The target was a nuclear transport factor 2 family protein from Actinomycetes.

Target sequence: MPDIDELARGYLASWNESDPAARRALVDALWTDDARYADPIVSADGRQAIEDVMATAQRRFPGLVYRPAGKVDAHRHAARLTWELAPPGGPAVIIGLAVLITARDRLHRVYGFLDPVPVPVPVPVALPVGVSTAVPATAPATVPTGTLHQELNVDP

Starting minibinder, 63 residues: MSRKERALREIESALVELREWREQVRELRARNPEHSASLDRYLRAIEIAMEYNRARYREIARQ

Backbone model:
Amino acid sequence: MPDIDELARGYLASWNESDPAARRALVDALWTDDARYADPIVSADGRQAIEDVMATAQRRFPGLVYRPAGKVDAHRHAARLTWELAPPGGPAVIIGLAVLITARDRLHRVYGFLDPVPVPVPVPVALPVGVSTAVPATAPATVPTGTLHQELNVDP
Amino acid sequence: MSRKERALREIESALVELREWREQVRELRARNPEHSASLDRYLRAIEIAMEYNRARYREIARQ
Repeated sequence: MPDIDELARGYLASWNESDPAARRALVDALWTDDARYADPIVSADGRQAIEDVMATAQRRFPGLVYRPAGKVDAHRHAARLTWELAPPGGPAVIIGLAVLITARDRLHRVYGFLDPVPVPVPVPVALPVGVSTAVPATAPATVPTGTLHQELNVDP
Repeated sequence: MSRKERALREIESALVELREWREQVRELRARNPEHSASLDRYLRAIEIAMEYNRARYREIARQ
């Protein structure tokens, strides 16, 4: 019997899977054939419609990945999964919650919610493709810990 | 088409889709005022995603 942590990992992996055939295979493996997904905007009945919701999200959020934001909290056949949508290695752009209801060891009903971001989301930092040289800041020599060292053009 | 050109076109397409989605959510909120708190969170998320994509577009275009 797949445990809820495996189902939650697979759930997020399906939202991150960019290959349509691989994504559909994940949906087929993880969801019941009569599964439903719903959030305040969309309701999707059955595996094909569910996969279509994921495909749409991929077109809307290029360069962002879904990742877990804490441990899955579960009891009986219900779990809640907090997740983040973020640049790889970067701060969350969107935070959400999925309520996962299982049947027959698979996802049967999922209800999606977005959460308010606890701190104002910073203006997105530039995430260049192929980062040019970033000169590490050197500690300044004379103030408590960070004295001004970097007035010179020294670079190792 | 280059990787840079594909990335820029992908971002442009995402911005078009996000703008259309924002209008759909605004319409839904107007028709469902009892759900406005939840729908406002979606509108904020769409705005954040659009700002992220605009910033990323500018950065890639500079390269």

The site on the target combined hydrophobic residues, including Pro40, Ile41, Phe61, Pro62 and Leu114, with two helical arginines, Arg59 and Arg60. The binder lay across it as a pair of helices. All structures and effects on binding were computed from a model's assessment of the interface, not measured.

## Design 1

The A14N+E17P+S38I+A45T variant was predicted to be a far worse binder than the start, which was retained. No reliable binding arrangement emerged. Binder Glu17 had formed a salt bridge with target Arg59, while Ala14 and Ala45 had rested against the target. Proline removed that charge and probably disturbed the first helix, although no mutation could be singled out.

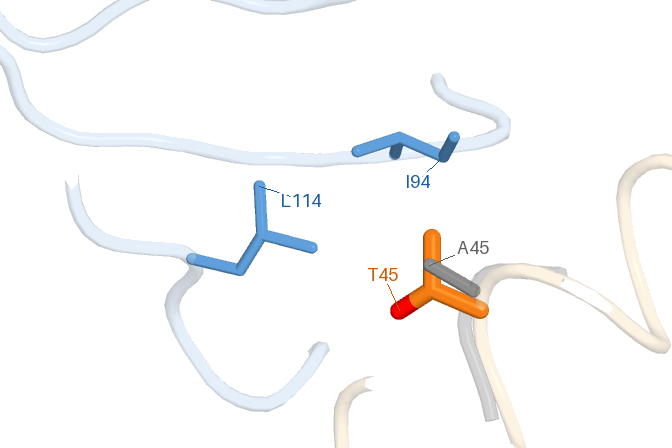
A45T near target Ile94 and Leu114, with the old side chain gray, the new one orange and target residues blue. Only one of the repeated predictions is pictured each time, with dashes for its possible hydrogen bonds; the text goes by what most predictions agree on, which may be fewer bonds.

## Design 2

R3P made for an essentially unchanged binder in the predictions and was not kept. Neither arginine nor proline at this position, early in the first helix, touched the target consistently.

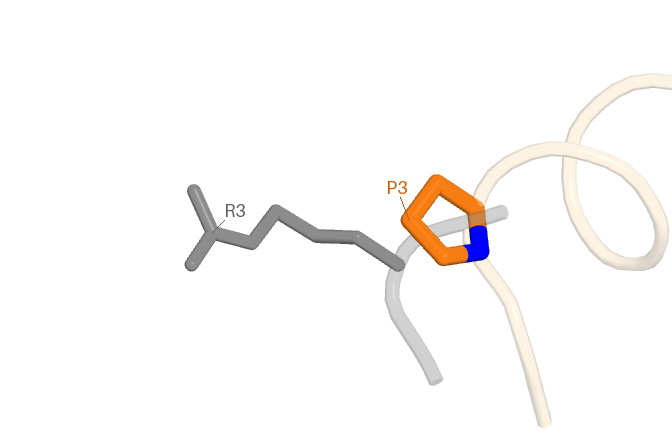
R3P, with no target residue close enough to draw.

## Design 3

With R3P+V25A, the binder's modelled hold tightened, and this became the best design so far. Binder Ala25 still met target Ile41, while Pro3 only grazed target Gly130. The binder shifted, trading some contacts for others, including a hydrogen bond from its Tyr42 to the backbone of target Gly112. Since R3P alone had been neutral, the smaller side chain at position 25 probably allowed a better fit.

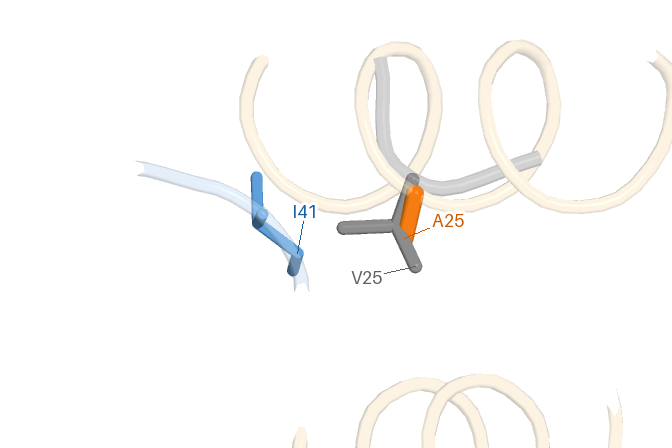
V25A beside target Ile41.

## Design 4

Next to the best design so far, the R54Y variant was predicted to bind about equally well and was set aside. Neither side chain at this second-helix position made a lasting target contact.

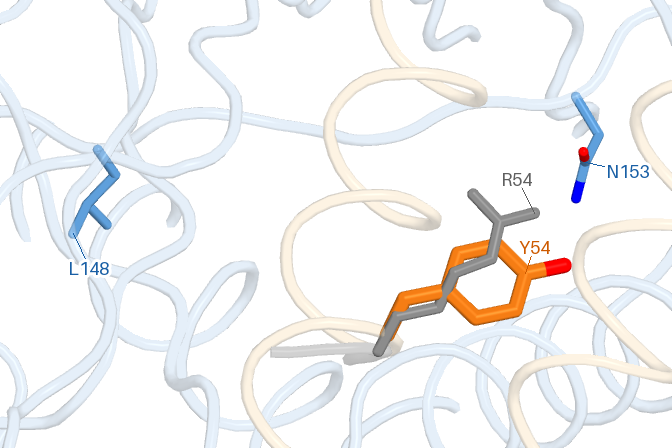
R54Y with target Leu148 and Asn153.

## Design 5

On introducing I48N, predicted binding went up, and the mutation was carried forward. Binder Ile48 had lain against target Pro116, Val117 and Val121. Asn48 instead met target Val93 and hydrogen-bonded to its backbone, which an isoleucine side chain cannot do. An amide may suit this exposed stretch of strand, although the binder also moved, bringing its Ala45 onto target Ile94.

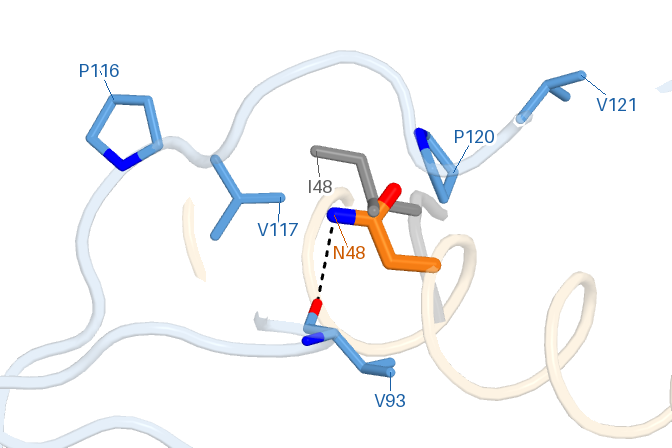
I48N among target Val93, Pro116, Val117 and Val121.

## Design 6

The E10R+W21E+H35L+Y42Q variant was a worse predicted binder than the best design so far and was discarded. Binder Glu21 gained a salt bridge to target Arg60 but lost tryptophan's contacts with Ile41 and Phe61. Binder Gln42 lacked tyrosine's hydrogen bond to target Gly112 and its contacts with Asp39 and Phe113. Losing two aromatic rings plausibly outweighed the new charge pair.

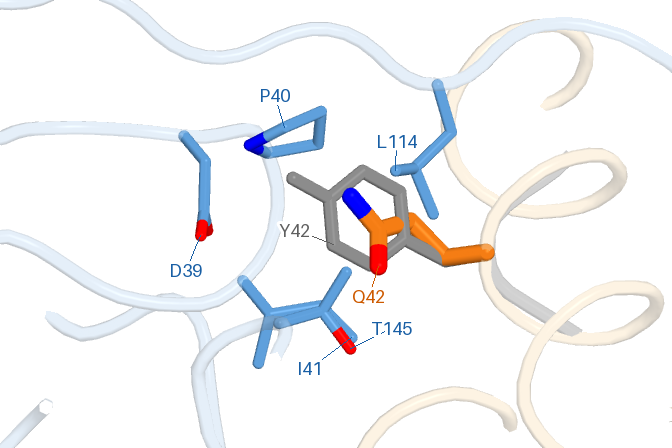
Y42Q near target Asp39, Pro40, Ile41 and Leu114.

## Design 7

L28A+H35L+N53F+R56L made for a better binder in the model, and all four mutations were kept. Binder Asn53 had scarcely reached the target, whereas Phe53 nestled against target Phe61, Pro62 and Leu64. Binder Leu56 exchanged arginine's hydrogen bond to the target Pro62 backbone for contacts with Pro124 and Leu127. Ala28 and Leu35 touched the target only lightly, so added hydrophobic packing on the second helix was the likeliest explanation, though it was not tested separately.

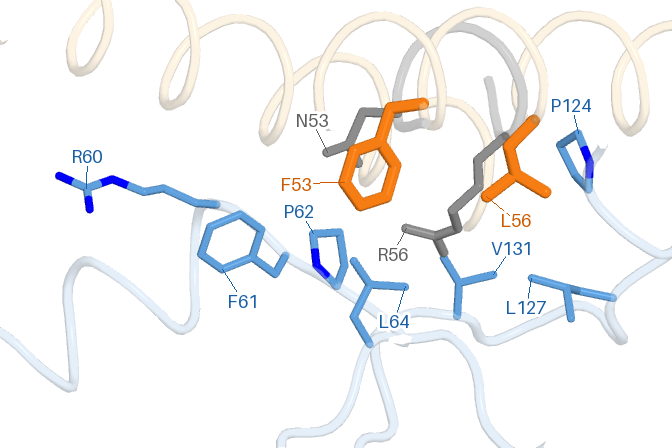
N53F+R56L with target Phe61, Pro62, Leu64, Pro124 and Leu127.

## Design 8

With A14P+A49N+Y52M+L56M, the predicted hold loosened greatly, and Design 7 remained the best design so far. The variant could not be placed reliably. Proline may have distorted the first helix where binder Ala14 had met target Pro62, and Y52M removed a ring that had touched target Leu64, Pro87, Val93 and Pro124.

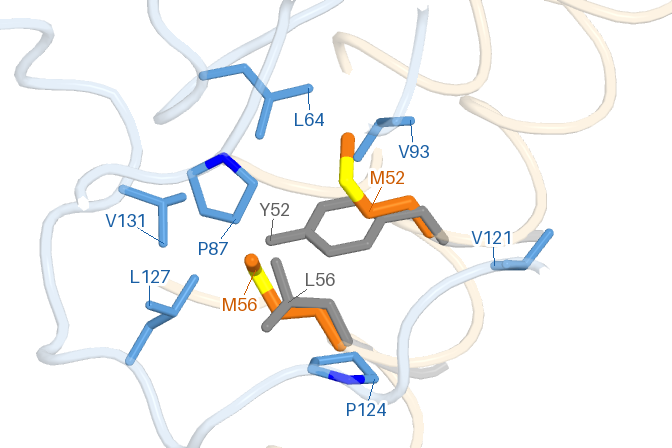
Y52M+L56M near target Leu64, Pro87, Val93, Pro124 and Leu127.

## Design 9

Compared with the best design so far, P3R+A25V+Y42Q+E51S was expected to bind worse and was dropped. It reversed both mutations of Design 3. In addition, binder Gln42 kept only target Leu114 among tyrosine's partners, and Ser51 lost glutamate's contact with target Val121. Y42Q had again accompanied a decline, but again alongside other changes.

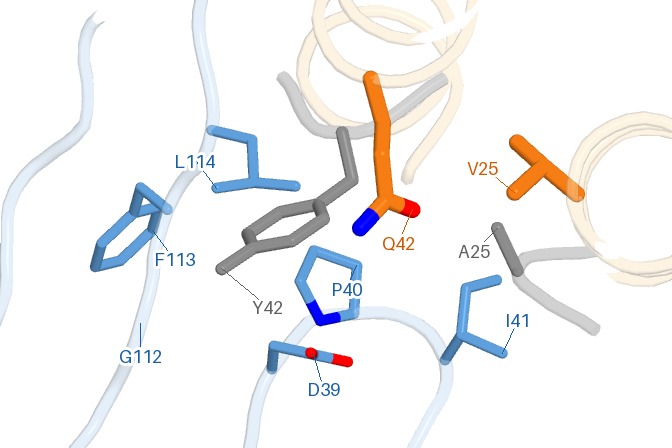
Y42Q+A25V with target Pro40, Ile41, Gly112 and Leu114.

## Design 10

After A28P+E59L, computed binding went down, and neither mutation was kept. Binder Leu59 reached target Pro122 and Pro124, where glutamate had only brushed Ala126. However, binder Leu39 and Ala45 came away from target Ile41 and Ile94, respectively. Proline within the first helix may have unsettled the binder's fit.

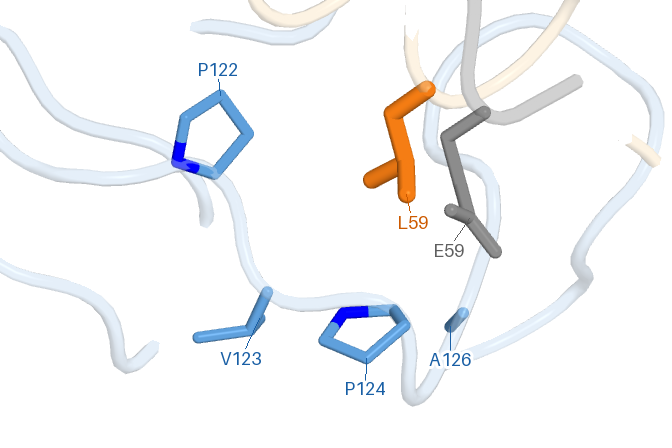
E59L near target Pro122, Pro124 and Ala126.

## Design 11

The P3F+E10V+E17D+N48G variant was modelled as a far worse binder than the best design so far and was rejected. It gave no dependable complex, leaving only the old contacts as clues. Binder Glu10 had hydrogen-bonded to target Ser132, which a valine side chain cannot do. The shorter Asp17 may have reached target Arg59 poorly, and Gly48 may have destabilized the binder's second helix.

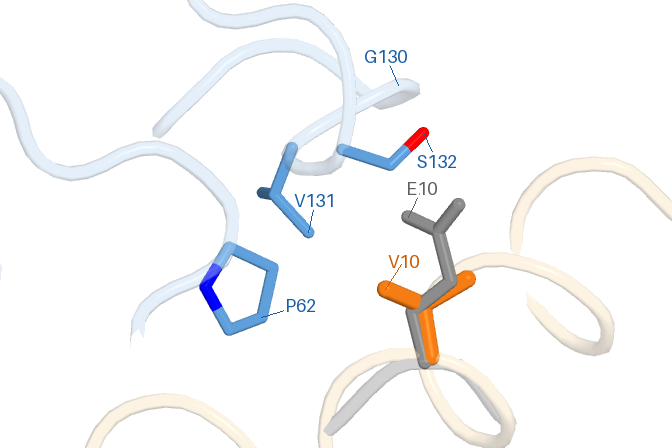
E10V near target Pro62, Val131 and Ser132.

## Design 12

L39Y+Y42S+N48Y+Q63E made for a much worse predicted binder and was not pursued. The binder sat differently, with none of the new side chains in steady contact. Its Leu39 and Tyr42 had covered target Pro40 and Ile41. Serine was perhaps too small to maintain that packing, and the new tyrosines too bulky for the original arrangement.

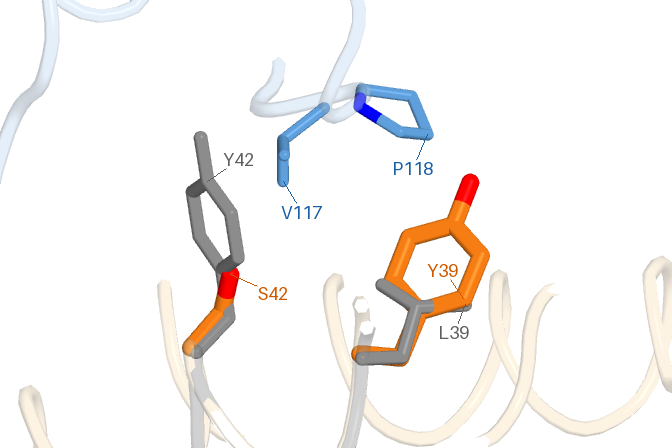
Y42S+L39Y with target Val117 and Pro118.

## Design 13

With A7M, the computed hold was about the same, so alanine stayed. Binder Ala7 had grazed target Val131, and the longer methionine merely grazed target Thr133, apparently finding no pocket to fill.

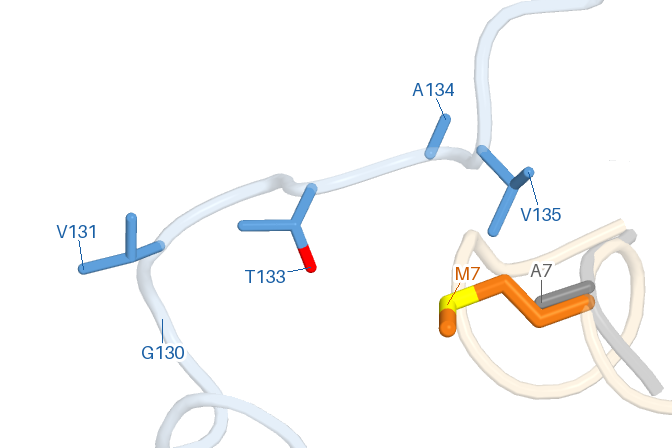
A7M near target Val131 and Thr133.

## Design 14

Beside the best design so far, the P3V variant was predicted to bind about as well, and proline was retained. Neither residue engaged the target steadily, consistent with a tolerant position.

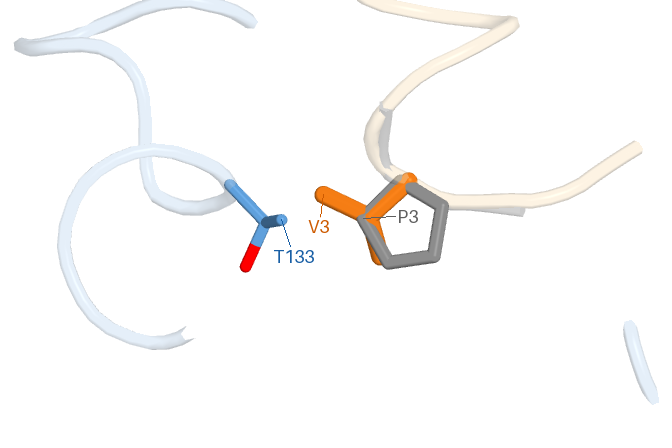
P3V with target Thr133.

## Design 15

For E10Q+W21M, predicted binding fell, and the pair was discarded. Binder Gln10 lay against target Pro62 without glutamate's hydrogen bonds to Ser132. Binder Met21 kept target Arg60 and Phe61 but lost Ile41, and Tyr42 lost its bond to target Gly112. Either mutation could have been responsible.

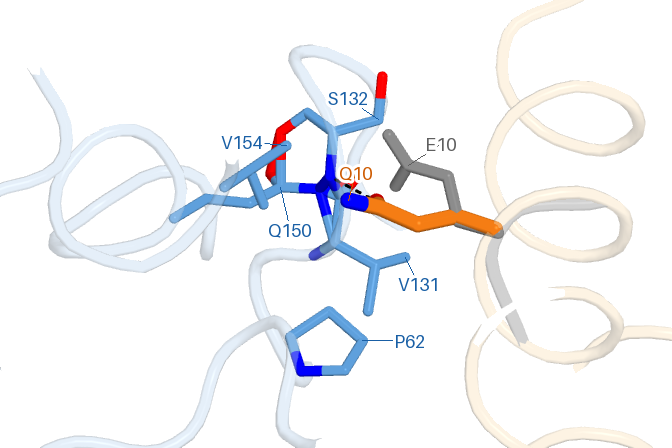
E10Q near target Pro62, Val131 and Ser132.

## Design 16

The A14F+E59K variant was computed to be a far worse binder than the best design so far and was not adopted. Binder Phe14 met target Phe61 and Ile94 instead of Pro62, while Lys59 made no lasting contact. The large ring probably displaced the first helix, since binder Glu17 lost its salt bridge to target Arg59 and binder Leu18 left target Arg60. A contribution from the charge reversal could not be excluded.

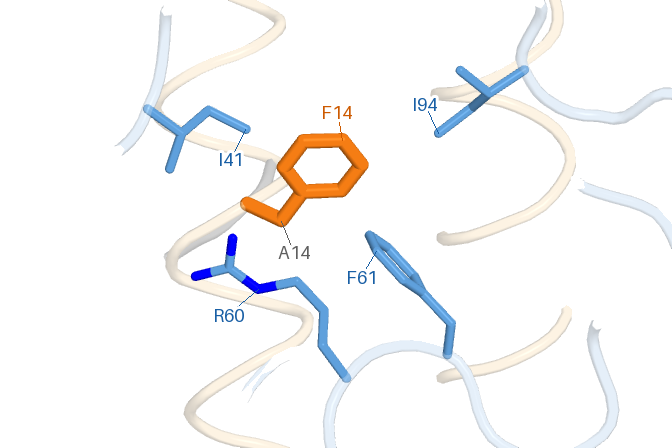
A14F among target Ile41, Arg60, Phe61 and Ile94.

## Design 17

Q63L left predicted binding essentially unchanged and was not kept. The binder's terminal glutamine had only skimmed target Ala126, and leucine found no steady partner.

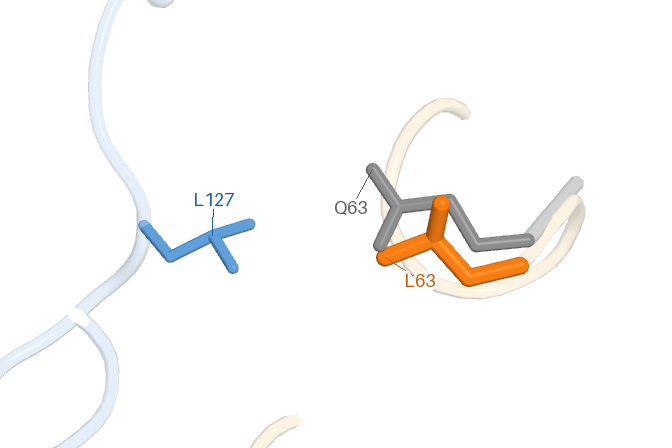
Q63L with target Leu127.

## What the target wanted

The best design overall was Design 7, carrying R3P+V25A+L28A+H35L+I48N+N53F+R56L. It was predicted to bind far better than the start, with a confidently modelled interface.

Final sequence: MSPKERALREIESALVELREWREQAREARARNPELSASLDRYLRAIENAMEYFRALYREIARQ

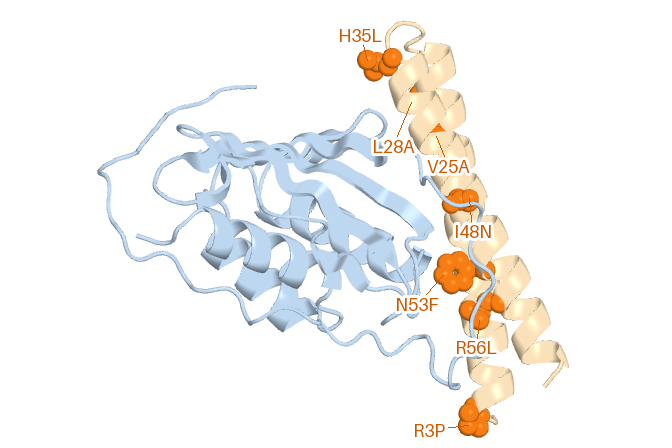
The final complex, with the target pale blue, the binder pale orange and side chains that differ from the start as orange spheres.

The predictions favored an aromatic core on the binder: Trp21 spanning target Ile41 and Phe61, and Tyr42 covering target Pro40 and Leu114 while bonding to the Gly112 backbone. Binder Tyr52, Phe53 and Leu56 extended this hydrophobic surface toward target Leu64 and Pro124. Binder Glu10 and Glu17 supplied polar contacts to target Ser132 and Arg59, respectively. Alanine appeared to suit binder positions 14 and 25, and asparagine was preferred to isoleucine at 48, although in the final complex it touched target Val121 without its earlier hydrogen bond.

The predictions disfavored variants with prolines well inside the first helix, bulk at position 14, or replacements for the core aromatic residues, though all such changes came in combinations. Single mutations at the binder's peripheral positions 3, 7, 54 and 63 made little difference.